# Exploring a minibinder's interface with a DUF3224 protein

The surface covered by this binder is mostly β-sheet, with exposed aromatic and aliphatic side chains, scattered charges and a few bordering loops. It belongs to a DUF3224 domain-containing protein from Actinomycetes. The binder is a helical miniprotein of 94 residues.

Target sequence: MTSTTGTFTVAEFNPQPYSAQVETGLPNGYVLMRKEFSGAISGTAYTQFVFAFDEQRGGTYVAMESFTGSIDGLEGTCNIAHSATATGGDRSHELVIIVPGSGTGALAGISGTGSIVIDTDGTHHLNLDYNIAS

Starting binder: QEEEEEEELEKILEQFIAALSIFLFFYFPDLGPEERKKRREAASHVLRALVSELKLDDDDDDDDDDDDDDDDKERLKRIASQIIRSMIRRLTKK

This is the structural model for those sequences.
Amino acid sequence: MTSTTGTFTVAEFNPQPYSAQVETGLPNGYVLMRKEFSGAISGTAYTQFVFAFDEQRGGTYVAMESFTGSIDGLEGTCNIAHSATATGGDRSHELVIIVPGSGTGALAGISGTGSIVIDTDGTHHLNLDYNIAS
Amino acid sequence: QEEEEEEELEKILEQFIAALSIFLFFYFPDLGPEERKKRREAASHVLRALVSELKLDDDDDDDDDDDDDDDDKERLKRIASQIIRSMIRRLTKK
């Protein structure tokens, strides 16, 4: 199990029109994002981001990212899934997973978990704890 | 009727403002609730002004001119997305 980190910015944030077939108690939505990573995790990710959320009541998002670039010098692609819930201004149920089976190139066989942390200066970090099978 | 078209546009605006809201909450946690509200309201104001400027005629109920109506509504959705993206780029870029 190897630990690593990178910083990222959200370079594109493109809400998509979404016609839900079922109305629930919270606004739903779908967003396409692009993230740019620097550091030991460097490259680009394209993110599918879905949510049910209202500023007053909170909510949840789930995201699936397709990453291309380098992790600790290992070049390839993989998927990273993440989610979080907001309740009363707090965050909970935070999850970051490297999707097993998604790795290509030098990332083939990668799996693991992680976290997304935002520093007090606003810097976004992706932390990964990973293993590469074989 | 005009009310139905206005209601549909309002739902689209609400959806896009919600996208901005969740983005601000999770990606800019140092913004307090008042600052998030201010940015939401600014975005809403700009989007409503755009919708008013691009106002599709409501009329058409039209004989069978569905394609035109659908094209205009889809165009409006794309433009609203571009505006939201532009606002968010200002928050995320140097």
């Amino acid at each position: 199990m190897t630990s690593t980190t990178g910083t990222f910015t959200v370079a594109e944030f493109n809400p998509q029109p979404y016609s839900a077939q079922v109305e629930t108690g919270l606004p739903n939505g779908y967003v396409l994002m692009r993230k740019e990573f620097s550091g030991a995790i460097s490259g680009t990710a394209y993110t599918q981001f879905v949510f049910a959320f209202d500023e007053q009541r909170g909510g949840t998002y789930v995201a699936m990212e397709s990453f291309t670039g380098s992790i600790d010098g290992l070049e390839g692609t993989c998927n990273i899934a993440h989610s979080a819930t907001a309740t009363g201004g707090d965050r909970s149920h935070e999850l970051v997973i490297i999707v097993p089976g998604s790795g290509t190139g030098a990332l083939a066989g990668i799996s693991g978990t992680g976290s997304i942390v935002i520093d007090t200066d606003g810097t976004h970090h992706l932390n990964l704890d990973y293993n590469i099978a074989s | 009727q005009e009310e139905e078209e206005e209601e549909e546009l309002e739902k689209i605006l609400e959806q896009f403002i919600a996208a901005l809201s969740i983005f601000l909450f999770f990606y800019f946690p140092d913004l307090g609730p008042e600052e998030r509200k201010k940015r939401r309201e600014a975005a809403s104001h700009v989007l409503r002004a755009l919708v008013s400027e691009l106002k599709l005629d409501d009329d058409d109920d039209d004989d069978d001119d569905d394609d035109d109506d659908d094209d205009d509504k889809e165009r409006l959705k794309r433009i609203a997305s571009q505006i939201i993206r532009s606002m968010i780029r200002r928050l995320t870029k140097k």

All structures and binding effects here come from computation, not measurement. Each variant makes one change to the baseline, the best design so far, and is compared with it.

## T92Q

T92Q, in the binder's third helix, is predicted to be advantageous. Threonine only grazes the target's V10, whereas glutamine packs against T9 and V10 and hydrogen-bonds to the V10 backbone. Its longer reach and polar tip probably suit this strand. The change enters the baseline.

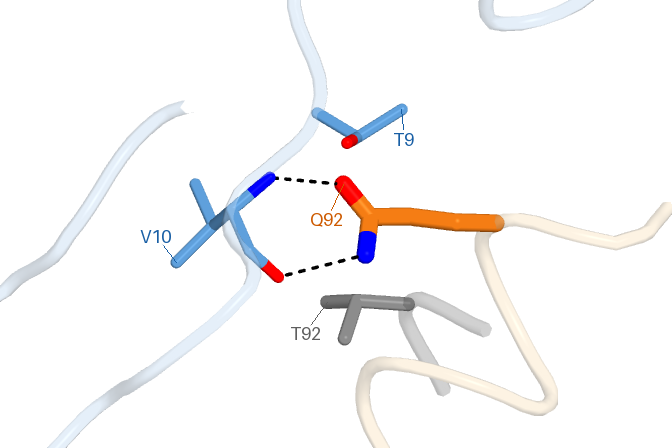
T92Q beside the target's T9 and V10, with the old side chain gray, the new one orange and target residues blue. These views use one predicted model apiece and draw its polar contacts as dashes; the description keeps to bonds found in a majority of the models.

## S21L

The prediction for S21L, in the first helix, is severely damaging. Serine rests against the target's F53, but leucine makes only glancing contact with F53 and E55. The salt bridge from binder R36 to target E55 also disappears, suggesting that extra bulk disturbs this corner. Serine stays.

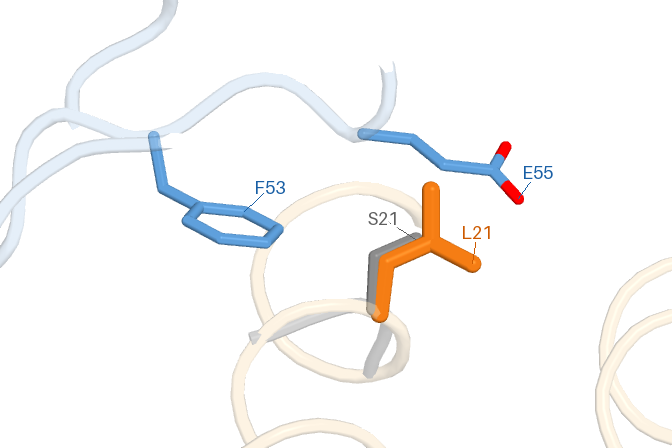
S21L with the target's F53 and E55.

## S81K

S81K, in the third helix, is predicted to be tolerated. Lysine keeps serine's packing against the target's N14 but gives up the hydrogen bond to it, which seems dispensable. With no clear gain, the baseline stands.

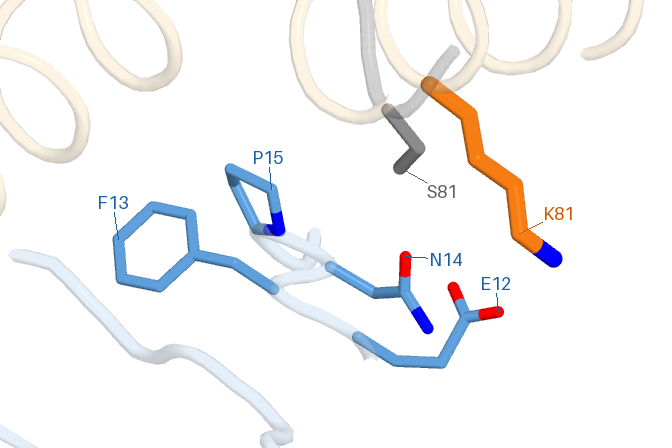
S81K with the target's E12, F13, N14 and P15.

## F26Q

In the first helix, F26Q is predicted to be damaging. Phenylalanine spreads across the target's Y61, A84, T85, A86 and R91. Glutamine hydrogen-bonds to Y61 and R91 but packs only against Y61, and the new bonds apparently cannot replace the ring's broad coverage. The change is dropped.

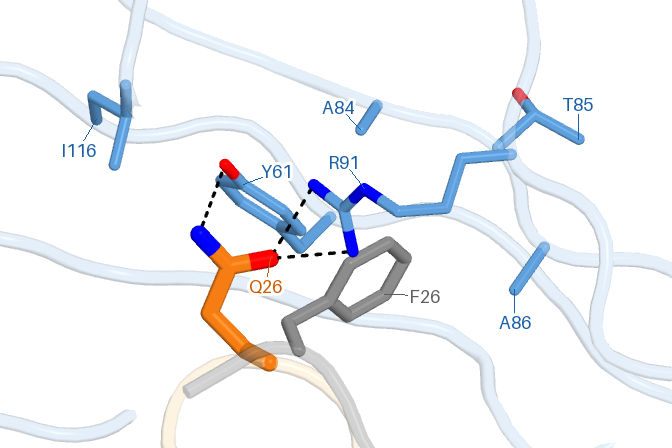
F26Q with the target's Y61, A84, T85, A86 and R91.

## F26L

A damaging effect is also predicted for F26L. Leucine touches the target's F49 and Y61 but leaves A84, T85, A86 and R91. Taken with glutamine, this suggests that the site needs a large, flat side chain and that hydrophobicity alone is insufficient. Phenylalanine remains.

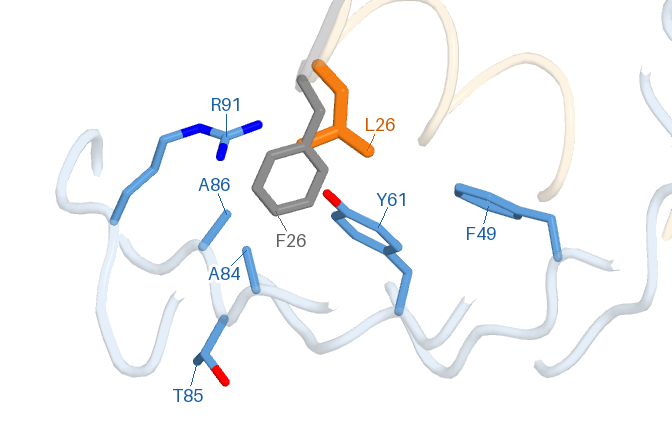
F26L with the target's F49, Y61, A84, T85, A86 and R91.

## A18L

A18L, in the first helix, is predicted to be advantageous. Leucine keeps alanine's contacts with the target's P27 and F51 and extends to F53, plausibly filling spare hydrophobic space. The gain comes even though binder K11 loses its salt bridge to target E23. The baseline becomes T92Q + A18L.

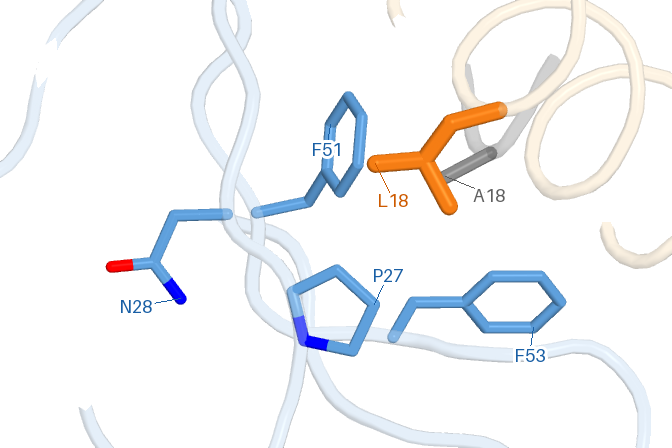
A18L with the target's P27, N28, F51 and F53.

## Q92M

Q92M comes out as damaging in the prediction. Methionine still packs against the target's T9 and adds H124, but its side chain cannot supply glutamine's hydrogen bond to the V10 backbone. That loss is a likely cause, and glutamine is kept.

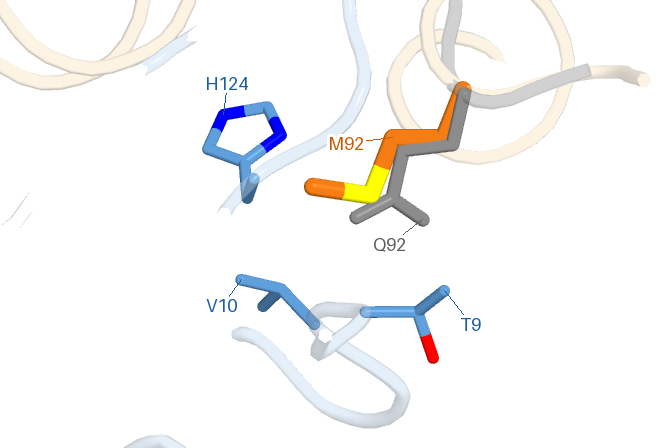
Q92M with the target's T9, V10 and H124.

## P29D

In the loop after the first helix, P29D is predicted to be strongly damaging. Aspartate trades proline's packing against the target's I118 for a salt bridge with R91. An exposed charge pair may be poor compensation for a nonpolar contact and proline's rigidity. The change is discarded.

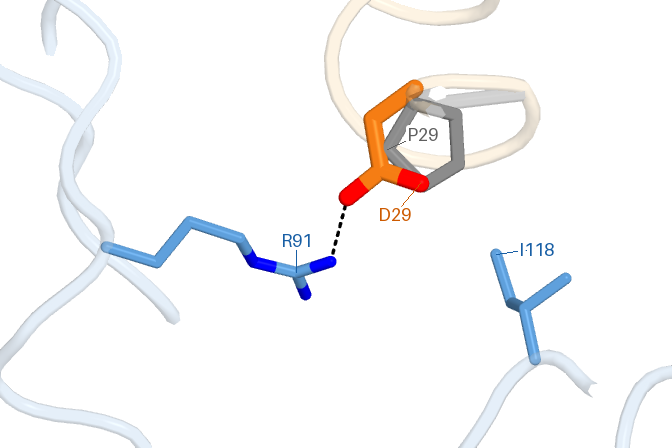
P29D with the target's R91 and I118.

## P29L

P29L is likewise predicted to be highly damaging. Leucine also leaves the target's I118, settling against R91, and binder Y27 and F28 lose packing contacts. Since charged and hydrophobic replacements both fare badly, proline's hold on the loop's shape probably matters. Proline stays.

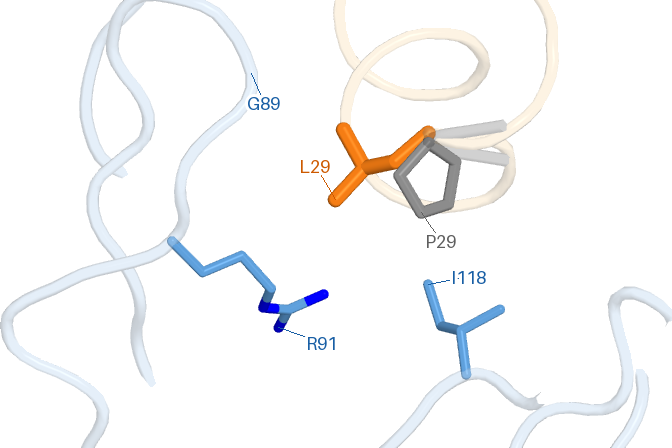
P29L with the target's G89, R91 and I118.

## S21L on the T92Q + A18L baseline

Here S21L is predicted to be damaging. In this baseline, serine hydrogen-bonds to the target's E55. Leucine merely leans on that glutamate, which also loses its salt bridge with binder R36 and its packing with binder R40. The baseline is unchanged.

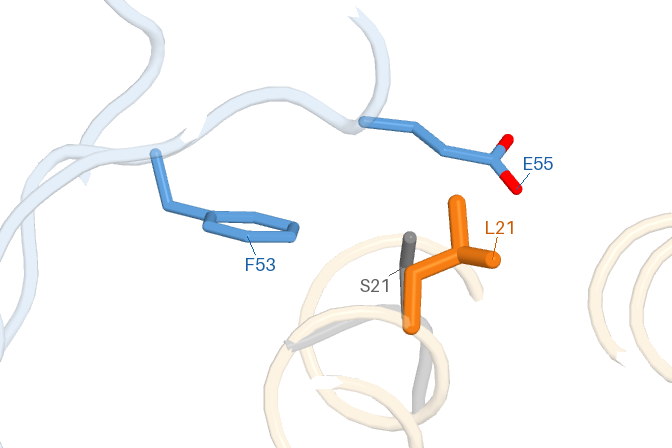
S21L with the target's F53 and E55.

## S21H

The predicted effect of S21H is damaging too. Histidine packs against the target's F53 but drops the hydrogen bond to E55, and binder L18 loses its own contact with F53. Crowding would explain both this result and those with leucine, so the small serine appears the better fit and is retained.

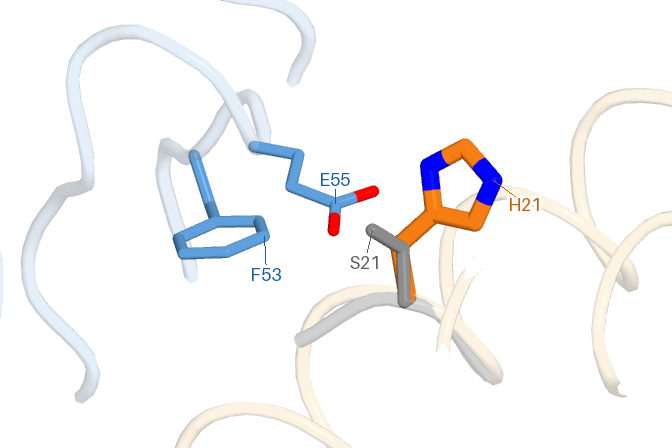
S21H with the target's F53 and E55.

## R85M

R85M, in the third helix, is predicted to be advantageous. Arginine packs against the target's E12 and forms a salt bridge with it. Methionine gives up the bridge but lies along V10, A11 and E12, and this wider packing may be worth more than a charge pair competing with water. The baseline is now T92Q + A18L + R85M.

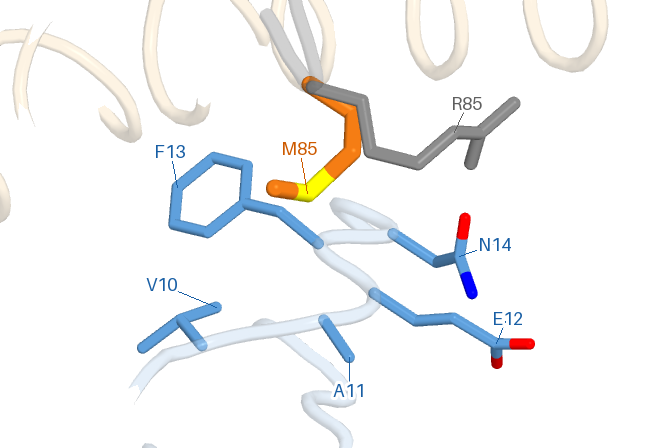
R85M with the target's V10, A11, E12, F13 and N14.

## F23M

According to the prediction, F23M in the first helix is tolerated. Both side chains pack against the target's V10 and F13, so a flexible hydrophobic chain seems able to stand in for the ring. It offers no clear benefit and is not carried forward.

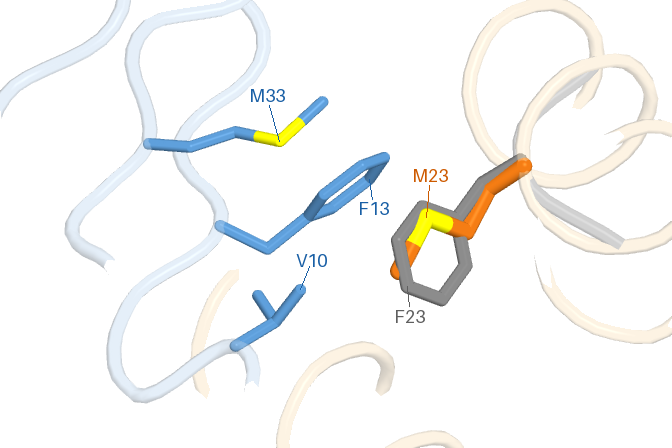
F23M with the target's V10, F13 and M33.

## G32S

G32S, in the loop between the first two helices, is predicted to be tolerated. Neither glycine nor serine makes lasting contact with the target, consistent with the neutral result. The baseline keeps glycine.

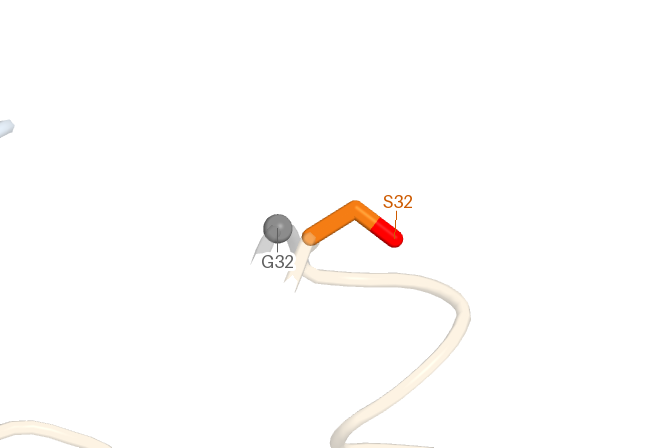
G32S, with no target residue near enough to be drawn.

## F25P

For F25P, in the first helix, the predicted outcome is damaging. Phenylalanine spans the target's F53 and A86, while proline reaches only F53. Proline also lacks the backbone NH used in helical hydrogen bonding, and distortion could explain why binder L18, S21 and Y27 lose contacts. The change is set aside.

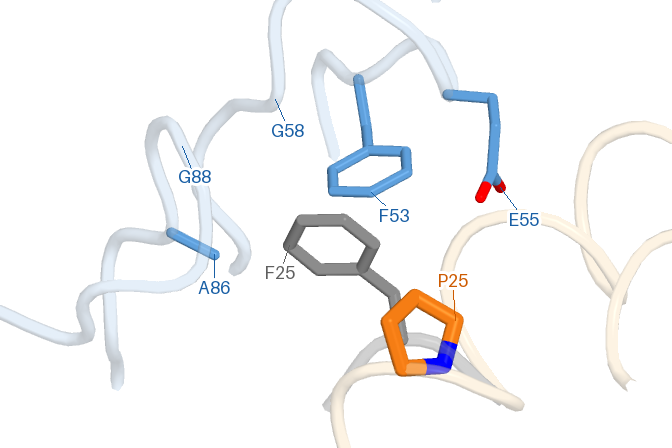
F25P with the target's F53, E55, G58, A86 and G88.

## S81T

S81T is predicted to be tolerated. In this baseline, serine just brushes the target's F13, N14 and P15, and threonine brushes F13 and N14. As with lysine, the position appears to contribute little, and serine is left in place.

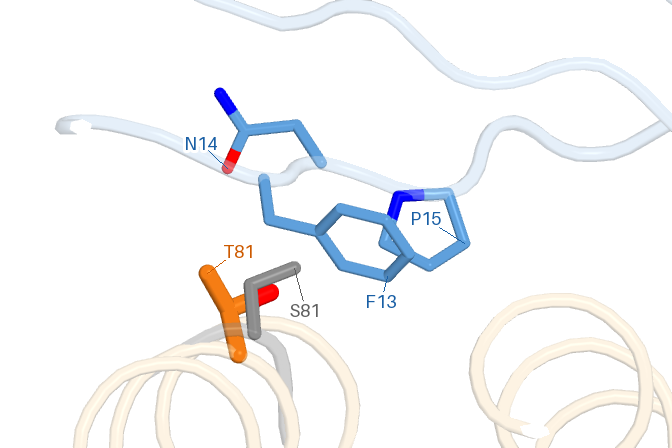
S81T with the target's F13, N14 and P15.

## I22N

Within the first helix, I22N is predicted to be tolerated. Isoleucine packs against the target's F49, F51 and F53, and asparagine keeps the latter two. A polar residue among these rings might be expected to carry a cost. Binder Y27 picks up F49, but the contacts do not fully explain the result. Isoleucine stays.

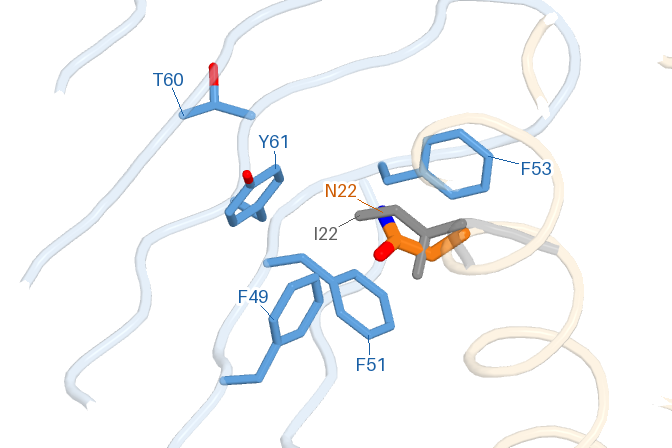
I22N with the target's F49, F51, F53, T60 and Y61.

## Q92M on the T92Q + A18L + R85M baseline

Q92M is again predicted to be damaging. Methionine preserves packing against the target's T9 and V10 and adds H124, yet the hydrogen bond to the V10 backbone is gone and binder Y27 loses its packing with H124. The missing bond is common to both methionine variants, which supports a role for glutamine's amide. Glutamine remains.

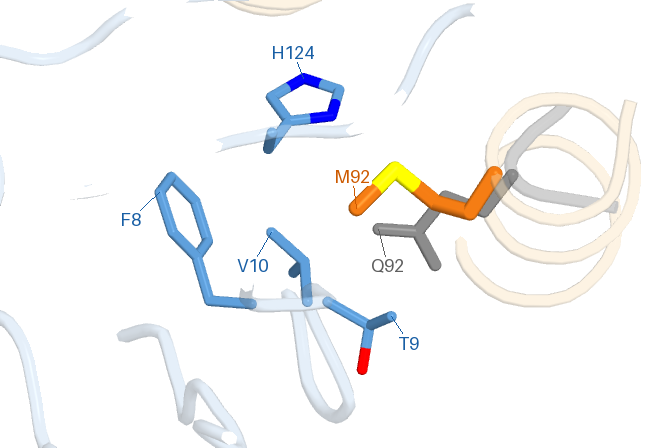
Q92M with the target's F8, T9, V10 and H124.

## The resulting design

The best design is T92Q + A18L + R85M. It is predicted to bind far better than the starting design, and its interface is modelled with confidence.

Final binder: QEEEEEEELEKILEQFILALSIFLFFYFPDLGPEERKKRREAASHVLRALVSELKLDDDDDDDDDDDDDDDDKERLKRIASQIIMSMIRRLQKK

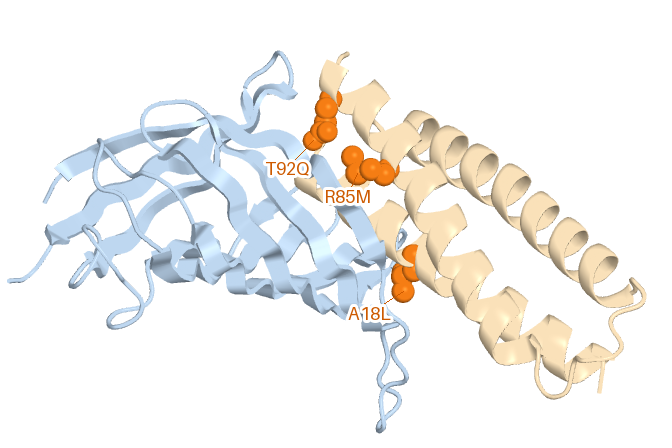
The whole final complex, with the target pale blue, the binder pale orange and the side chains changed by T92Q + A18L + R85M as orange spheres.

## What this target wants from a binder

The predictions favor broad hydrophobic coverage from the first helix: leucine at binder position 18 against the target's P27, F51 and F53, and phenylalanine at 25 and 26 over the patch around F53, Y61 and A86. Binder Y27 packs against the target's V10, K35 and H124, though it is not varied here. Just beyond it, proline is favored at 29, against target I118.

Along the target strand from T9 to E12, the predictions favor methionine at binder position 85 and glutamine at 92, whose amide bonds to the backbone. Near target E55, they favor a small serine at binder position 21, alongside the salt bridges from binder R36 and R40.

Binder positions 22, 23, 32 and 81 accept the replacements tried, without predicted gain. The changes to avoid are added bulk at 21, proline at 25, loss of the ring at 26, loss of proline at 29 and removal of the amide at 92.